Side-chain replacements in a nanobody designed against ribosomal protein L30

The target is bacterial 50S ribosomal protein L30: MQERVVAKAKKSKKLKITQVRSESGRQEKHRRTLRALGLRHYQHSVVQEDSPTLQGMIRKVSFMLDVQEVEE

The starting binder is a 125-residue nanobody: EVQLVESGGGLVQPGGSLRLSCAASGFLFLAFDMSWVRQAPGKGLEWVATINDDGSKKYYVDSVKGRFTISRDNAKKSLYLQMNSLRAEDTAVYYCARVLGDENGNPRRDEIQHRGQGTLVTVSS

The site spans a target strand (L65 to E69), a helix bearing Q55, I58 and R59, and loops carrying V20, R21, R26, S62 and F63. Numbering is sequential along each chain and follows no antibody scheme, and every replacement is in the binder. All structures and binding effects described here are computed, not measured.

The first mutant is G26Y+D102Y. Binder G26 in CDR1 makes a backbone hydrogen bond with target E69, and D102 in CDR3 grazes target F63. Per the model, binding moves downward from the starting design, which remains the current lead. No reliable pose emerges, so the contacts cannot show which tyrosine is responsible.

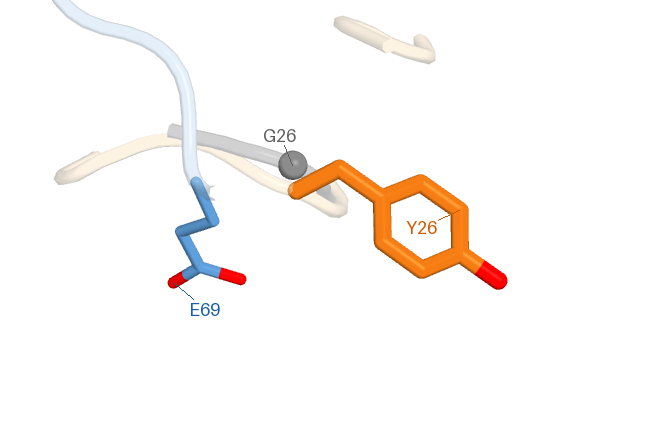
G26Y overlaid on the earlier pose near target E69, with the old residue gray, the new one orange and target residues blue. Here and below, any dashes link polar atoms that lie close in one sampled model; the text follows the consensus of the predictions, so the two can differ.

In D54W+Q113Y, the original CDR2 aspartate only brushes target R59, while the CDR3 glutamine hydrogen-bonds to the backbone of target L65. Predicted affinity improves greatly, and this mutant becomes the current lead. W54 lies against target R59, and Y113 against target V20 and D66. Binder L28 gains packing and a backbone hydrogen bond with target V67, while binder R98 loses its bond to that residue and binder L100 leaves target F63. The rings probably bury more surface, though this pair cannot apportion the gain.

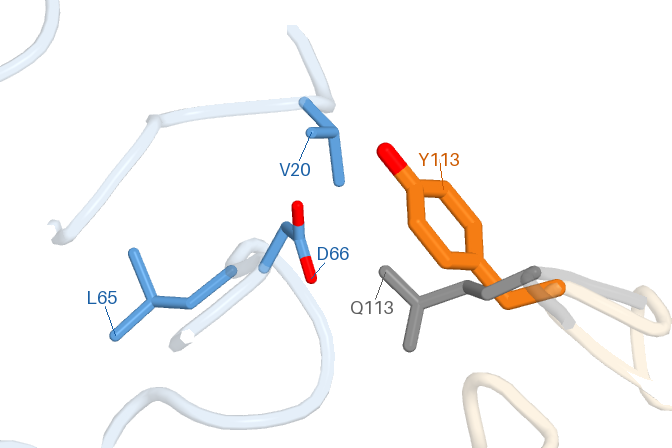
Q113Y with target V20, L65 and D66.

G26K adds a lysine side chain where the binder backbone pairs with target E69. The computed result is parity with the current lead, and the replacement is set aside. The backbone bond persists, while binder V2 loses contact with target Q68. A bond between main-chain atoms plausibly works as well with lysine as with glycine.

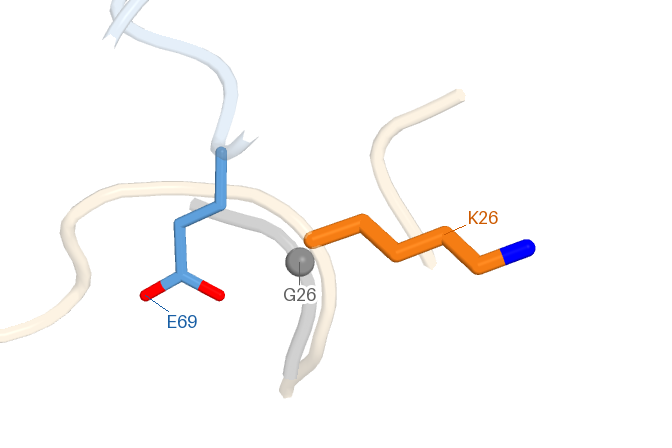
G26K beside target E69.

F32E+R98K replaces a CDR1 phenylalanine resting on target S62, L65 and V67, and a CDR3 arginine salt-bridged to target D66. Grafting these onto the current lead greatly loosens its predicted grip, and the model finds no dependable pose. Glutamate may be costly in a largely nonpolar spot, and lysine may not reproduce the arginine's geometry, but the effects are not separated.

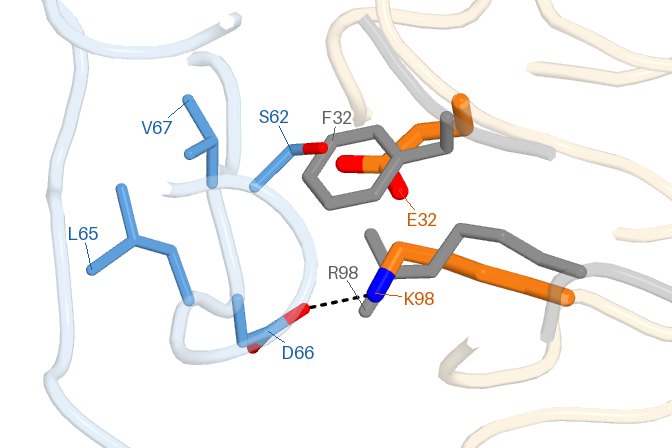
F32E+R98K with target S62, L65, D66 and V67.

A31W enlarges a CDR1 alanine whose backbone hydrogen-bonds to target S62. Modelled binding falls far below that of the current lead, and the complex cannot be placed with confidence. The backbone probably approaches the target too closely here to leave room for an indole ring.

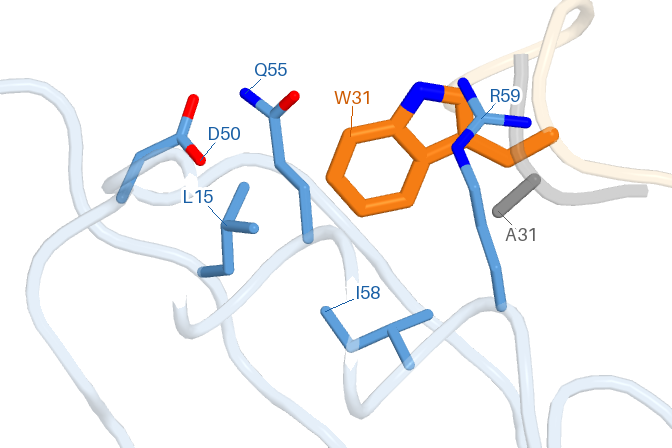
A31W with target L15, Q55, I58 and R59.

Y113L replaces the tyrosine lying against target V20 and D66. Predicted affinity is about the same, and the current lead keeps its tyrosine. Leucine still packs against target D66, though not V20, which suggests that a sizeable nonpolar side chain suffices without a ring or hydroxyl.

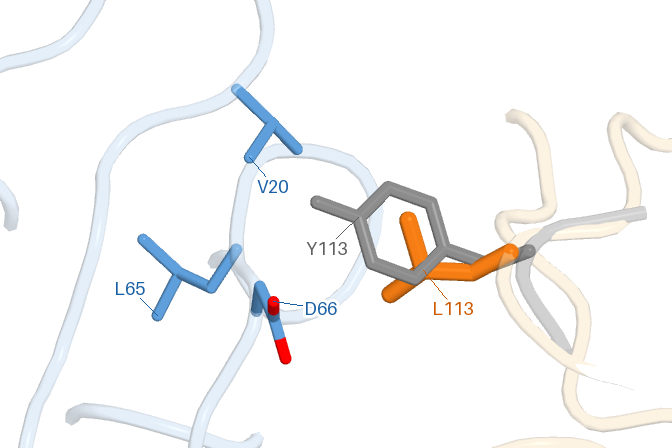
Y113L with target V20, L65 and D66.

A31I+Y113L repeats that replacement and also changes the alanine bonded to target S62. The computed result is a loss relative to the current lead. I31 contacts target I58 and R59, and binder F32, R98 and L100 gain contacts too. However, binder L28 loses target I58 and its backbone bond to V67, and binder L30 loses its backbone bond to target R59. Since Y113L alone is neutral, the branched isoleucine is the likely cause, perhaps by displacing CDR1.

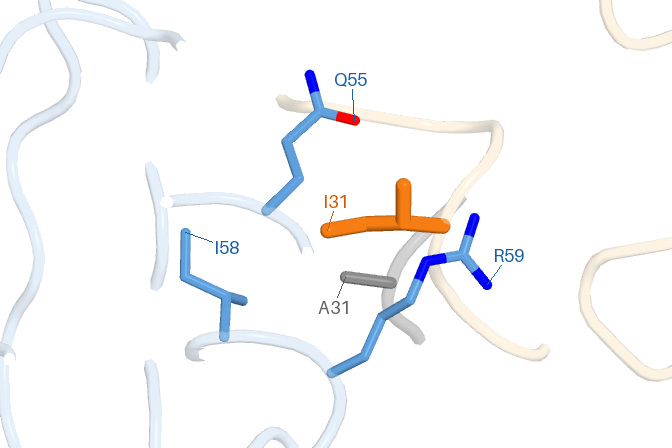
A31I with target Q55, I58 and R59.

F27S+L30D alters CDR1, where F27 lightly touches target V67, Q68 and E69, and L30 rests on target Q55 and R59 with a backbone bond to the latter. The pair greatly weakens the current lead's predicted hold and leaves no trustworthy pose. Small polar side chains may remove packing that supports the interface or the loop itself.

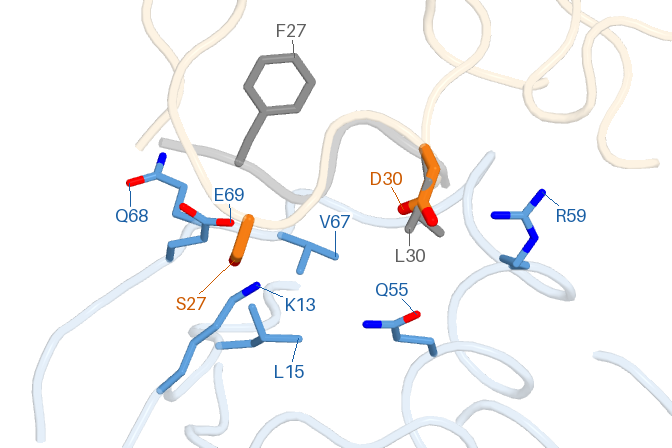
F27S+L30D overlaid on the earlier pose, with target Q55, R59, V67, Q68 and E69.

F27R+L30Y puts larger polar side chains at the same positions, beside the target strand and helix respectively. Per the model, binding drops steeply from the current lead, again without a reliable pose. Size alone apparently cannot substitute for the original hydrophobic pair, although neither position is tested separately.

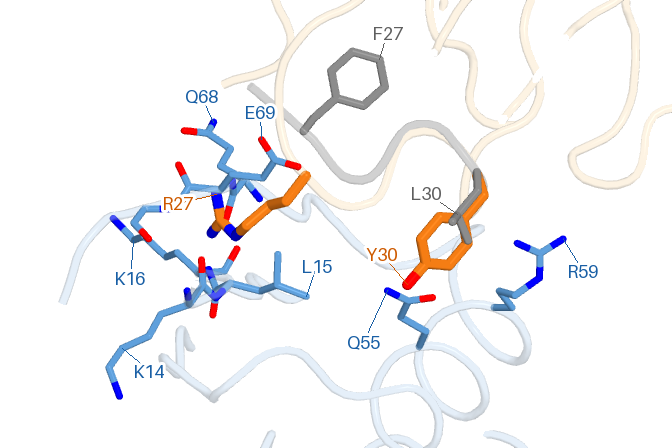
F27R+L30Y overlaid on the earlier pose, with target L15, Q55, R59, Q68 and E69.

F32Y+L100Q adds polar groups where binder F32 meets target S62, L65 and V67 and where L100, in CDR3, meets target R21. Predicted affinity is diminished versus the current lead. Y32 hydrogen-bonds to the target backbone at L65 and V67, and Q100 does so at S62, F63 and L65, while binder Y113 loses target V20. The new bonds probably fail to repay the lost packing and the cost of stripping water from polar groups.

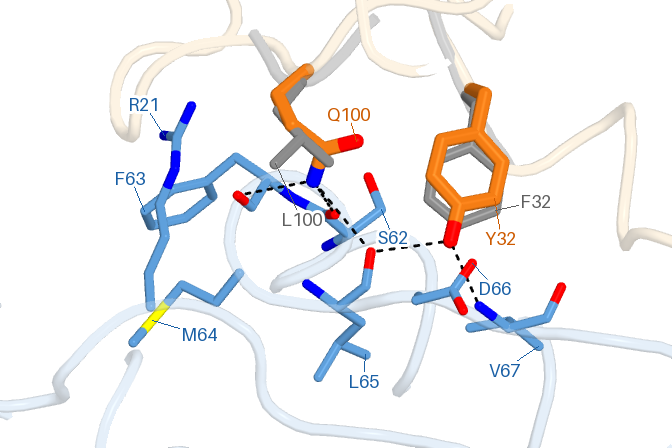
F32Y+L100Q with target R21, S62, F63, L65 and V67.

G26K+N106D changes the glycine paired with target E69 and a CDR3 asparagine that has no lasting target contact. The computed result is a gain, and this mutant becomes the current lead. K26 keeps the backbone bond, and D106, like the asparagine, lacks a stable partner on the target. Because G26K alone is neutral, N106D or the combination appears responsible. The contacts do not explain why, though an effect on loop shape or long-range electrostatics is possible.

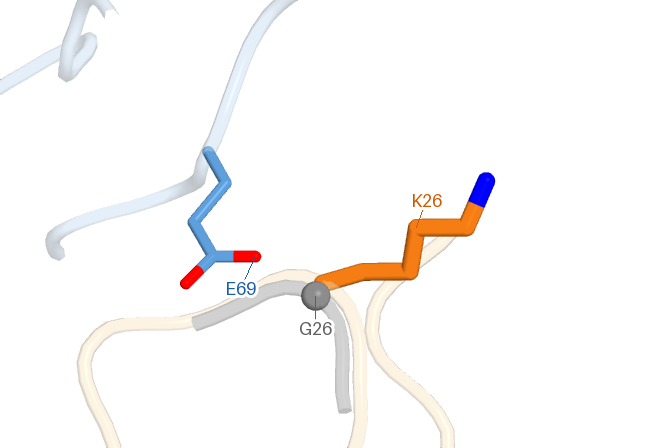
G26K next to target E69.

D53Y+G101W replaces a CDR2 aspartate salt-bridged to target R59 and a CDR3 glycine whose backbone hydrogen-bonds to target R21. Grafting the pair onto the current lead greatly loosens its predicted grip, and no dependable pose results. Tyrosine cannot keep the salt bridge, and tryptophan may crowd the target or disfavor a backbone shape that glycine allows. Either could account for the loss.

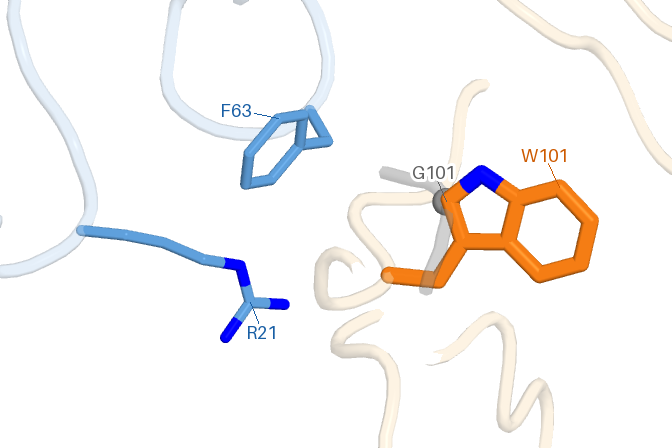
G101W with target R21 and F63.

W54D+Y113Q restores the starting residues in place of the tryptophan on target R59 and the tyrosine on target V20 and D66. Per the model, binding moves sharply downward from the current lead. D54 scarcely reaches target R59, and Q113 returns to the backbone of target L65. Binder L30, R98 and H114 gain contacts, but binder L28 loses target L15 and V67, including the backbone bond. One or both aromatic residues thus seem to help seat CDR1 against the strand.

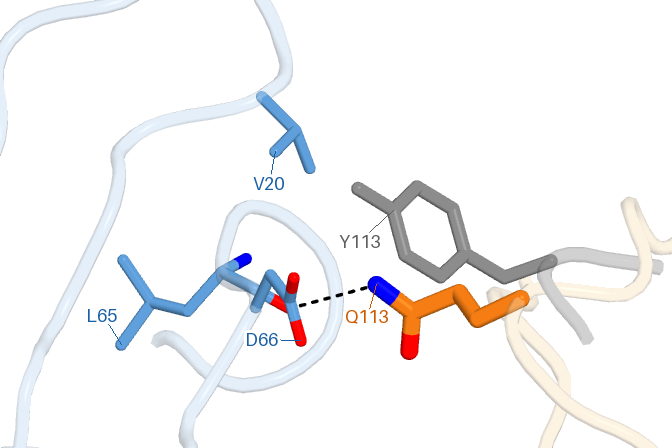
Y113Q with target V20, L65 and D66.

K26G+Y113Q reverts the lysine paired with target E69 and the tyrosine on target V20 and D66, leaving binder W54 in place. Predicted affinity is greatly diminished versus the current lead. G26 keeps the backbone bond, Q113 again bonds to target L65, and binder L28 again loses target L15 and V67. W54 is evidently not enough to preserve those contacts. Glycine and lysine perform alike in the earlier single mutant, so Y113Q is the likelier cause, though it is not isolated here.

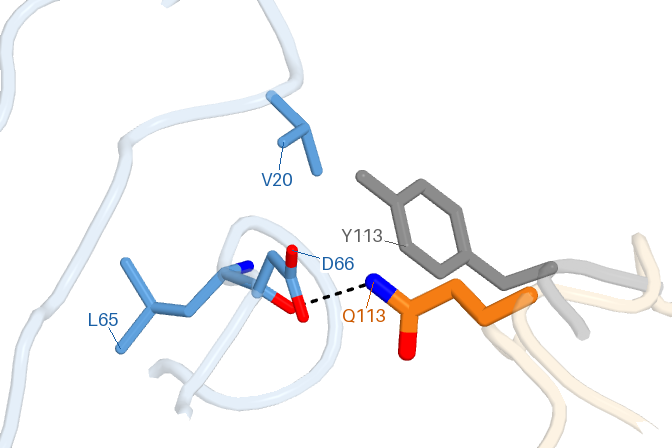
Y113Q beside target V20, L65 and D66.

H114R replaces a CDR3 histidine that adjoins binder Y113 and makes no persistent contact with the target. The computed result is a gain, and this mutant becomes the current lead. R114 only grazes target D66, while binder V2 loses target Q68 and binder L28 and L30 lose target Q55. A positive charge near the acidic D66 may help, but so light a contact does not fully explain the gain.

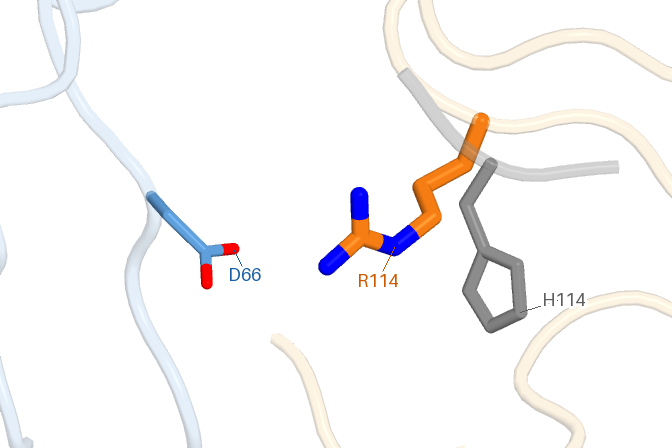
H114R near target D66.

E103W replaces a CDR3 glutamate that forms a salt bridge with target R26 and lies against target Q27 and F63. It loosens the current lead's predicted grip. The tryptophan merely brushes target R26, so the likely cost is a lost charge pair with no new packing in return.

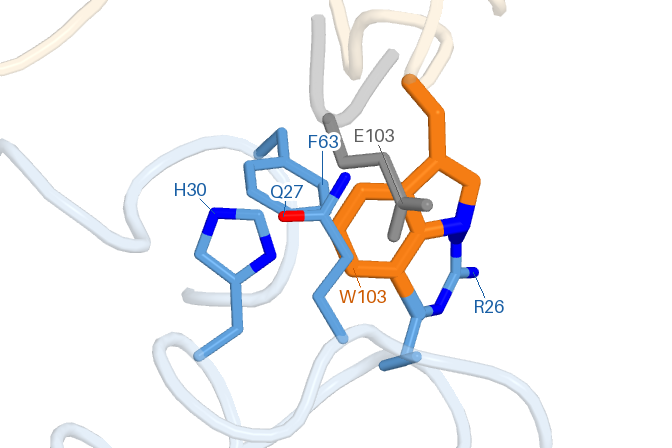
E103W with target R26, Q27, H30 and F63.

L100W enlarges the CDR3 leucine that now rests on target R21 and F63. Per the model, binding moves downward from the current lead. W100 contacts target V20 and R21 but not F63, binder Y113 loses target V20, and binder L30 regains target Q55. The indole appears to take over surface that Y113 already covers while giving up the leucine's contact with F63.

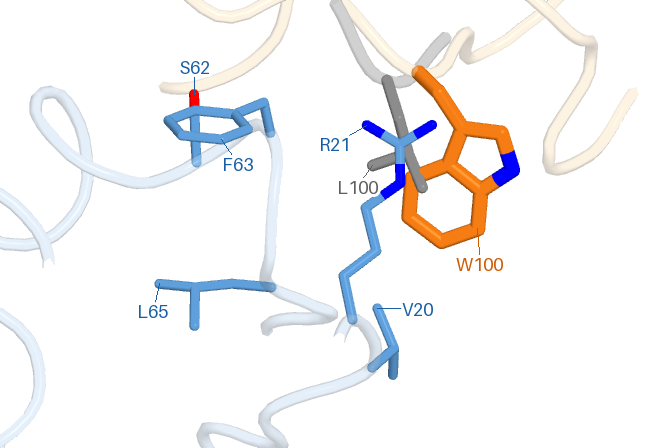
L100W with target V20, R21, S62, F63 and L65.

The best design overall is the H114R mutant, which carries G26K+D54W+N106D+Q113Y+H114R relative to the start. Its predicted binding is far better than that of the starting nanobody, and its interface is modelled with confidence.

Its sequence is: EVQLVESGGGLVQPGGSLRLSCAASKFLFLAFDMSWVRQAPGKGLEWVATINDWGSKKYYVDSVKGRFTISRDNAKKSLYLQMNSLRAEDTAVYYCARVLGDENGDPRRDEIYRRGQGTLVTVSS

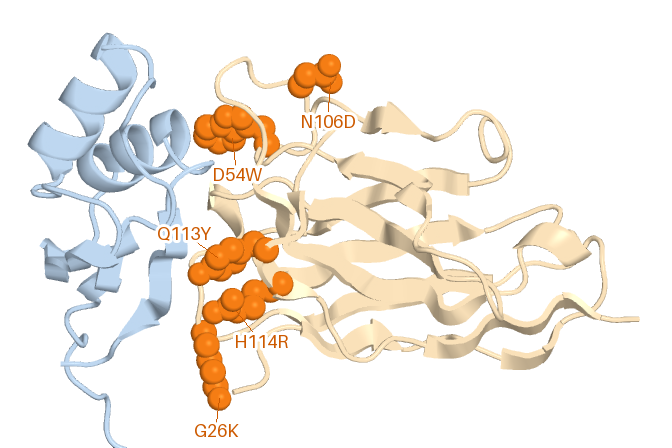
The whole final complex, with the target pale blue, the binder pale orange and the side chains that differ from the start as orange spheres.

The predictions favor a binder whose CDR1 sits close against the target strand and helix. Binder positions 26, 28, 30 and 31 make backbone hydrogen bonds to target E69, V67, R59 and S62 respectively, while binder L28 and F32 cover the nonpolar surface of target L15, I58, L65 and V67. Position 26 accepts glycine or lysine, position 31 does best as alanine, and the hydrophobic F27 and L30 are best kept as a pair. In CDR3, position 113 favors a side chain that packs, tyrosine or leucine, over glutamine, and position 100 favors leucine over tryptophan. Binder W54 adds packing on target R59, although its own contribution is not isolated.

Around this core, the favored design matches the target's charges. Binder D53, E103 and E111 pair with target R59, R26 and R21, and binder R98 and framework K77 pair with target D66 and E69. Of these, only E103 is tested alone. Arginine at binder position 114 and the K26 and D106 combination are also favored, without a clear explanation in their contacts. The predictions argue against bulk at position 31, against trading a salt bridge for an aromatic ring, and against polar replacements among the hydrophobic contacts, even when they add hydrogen bonds.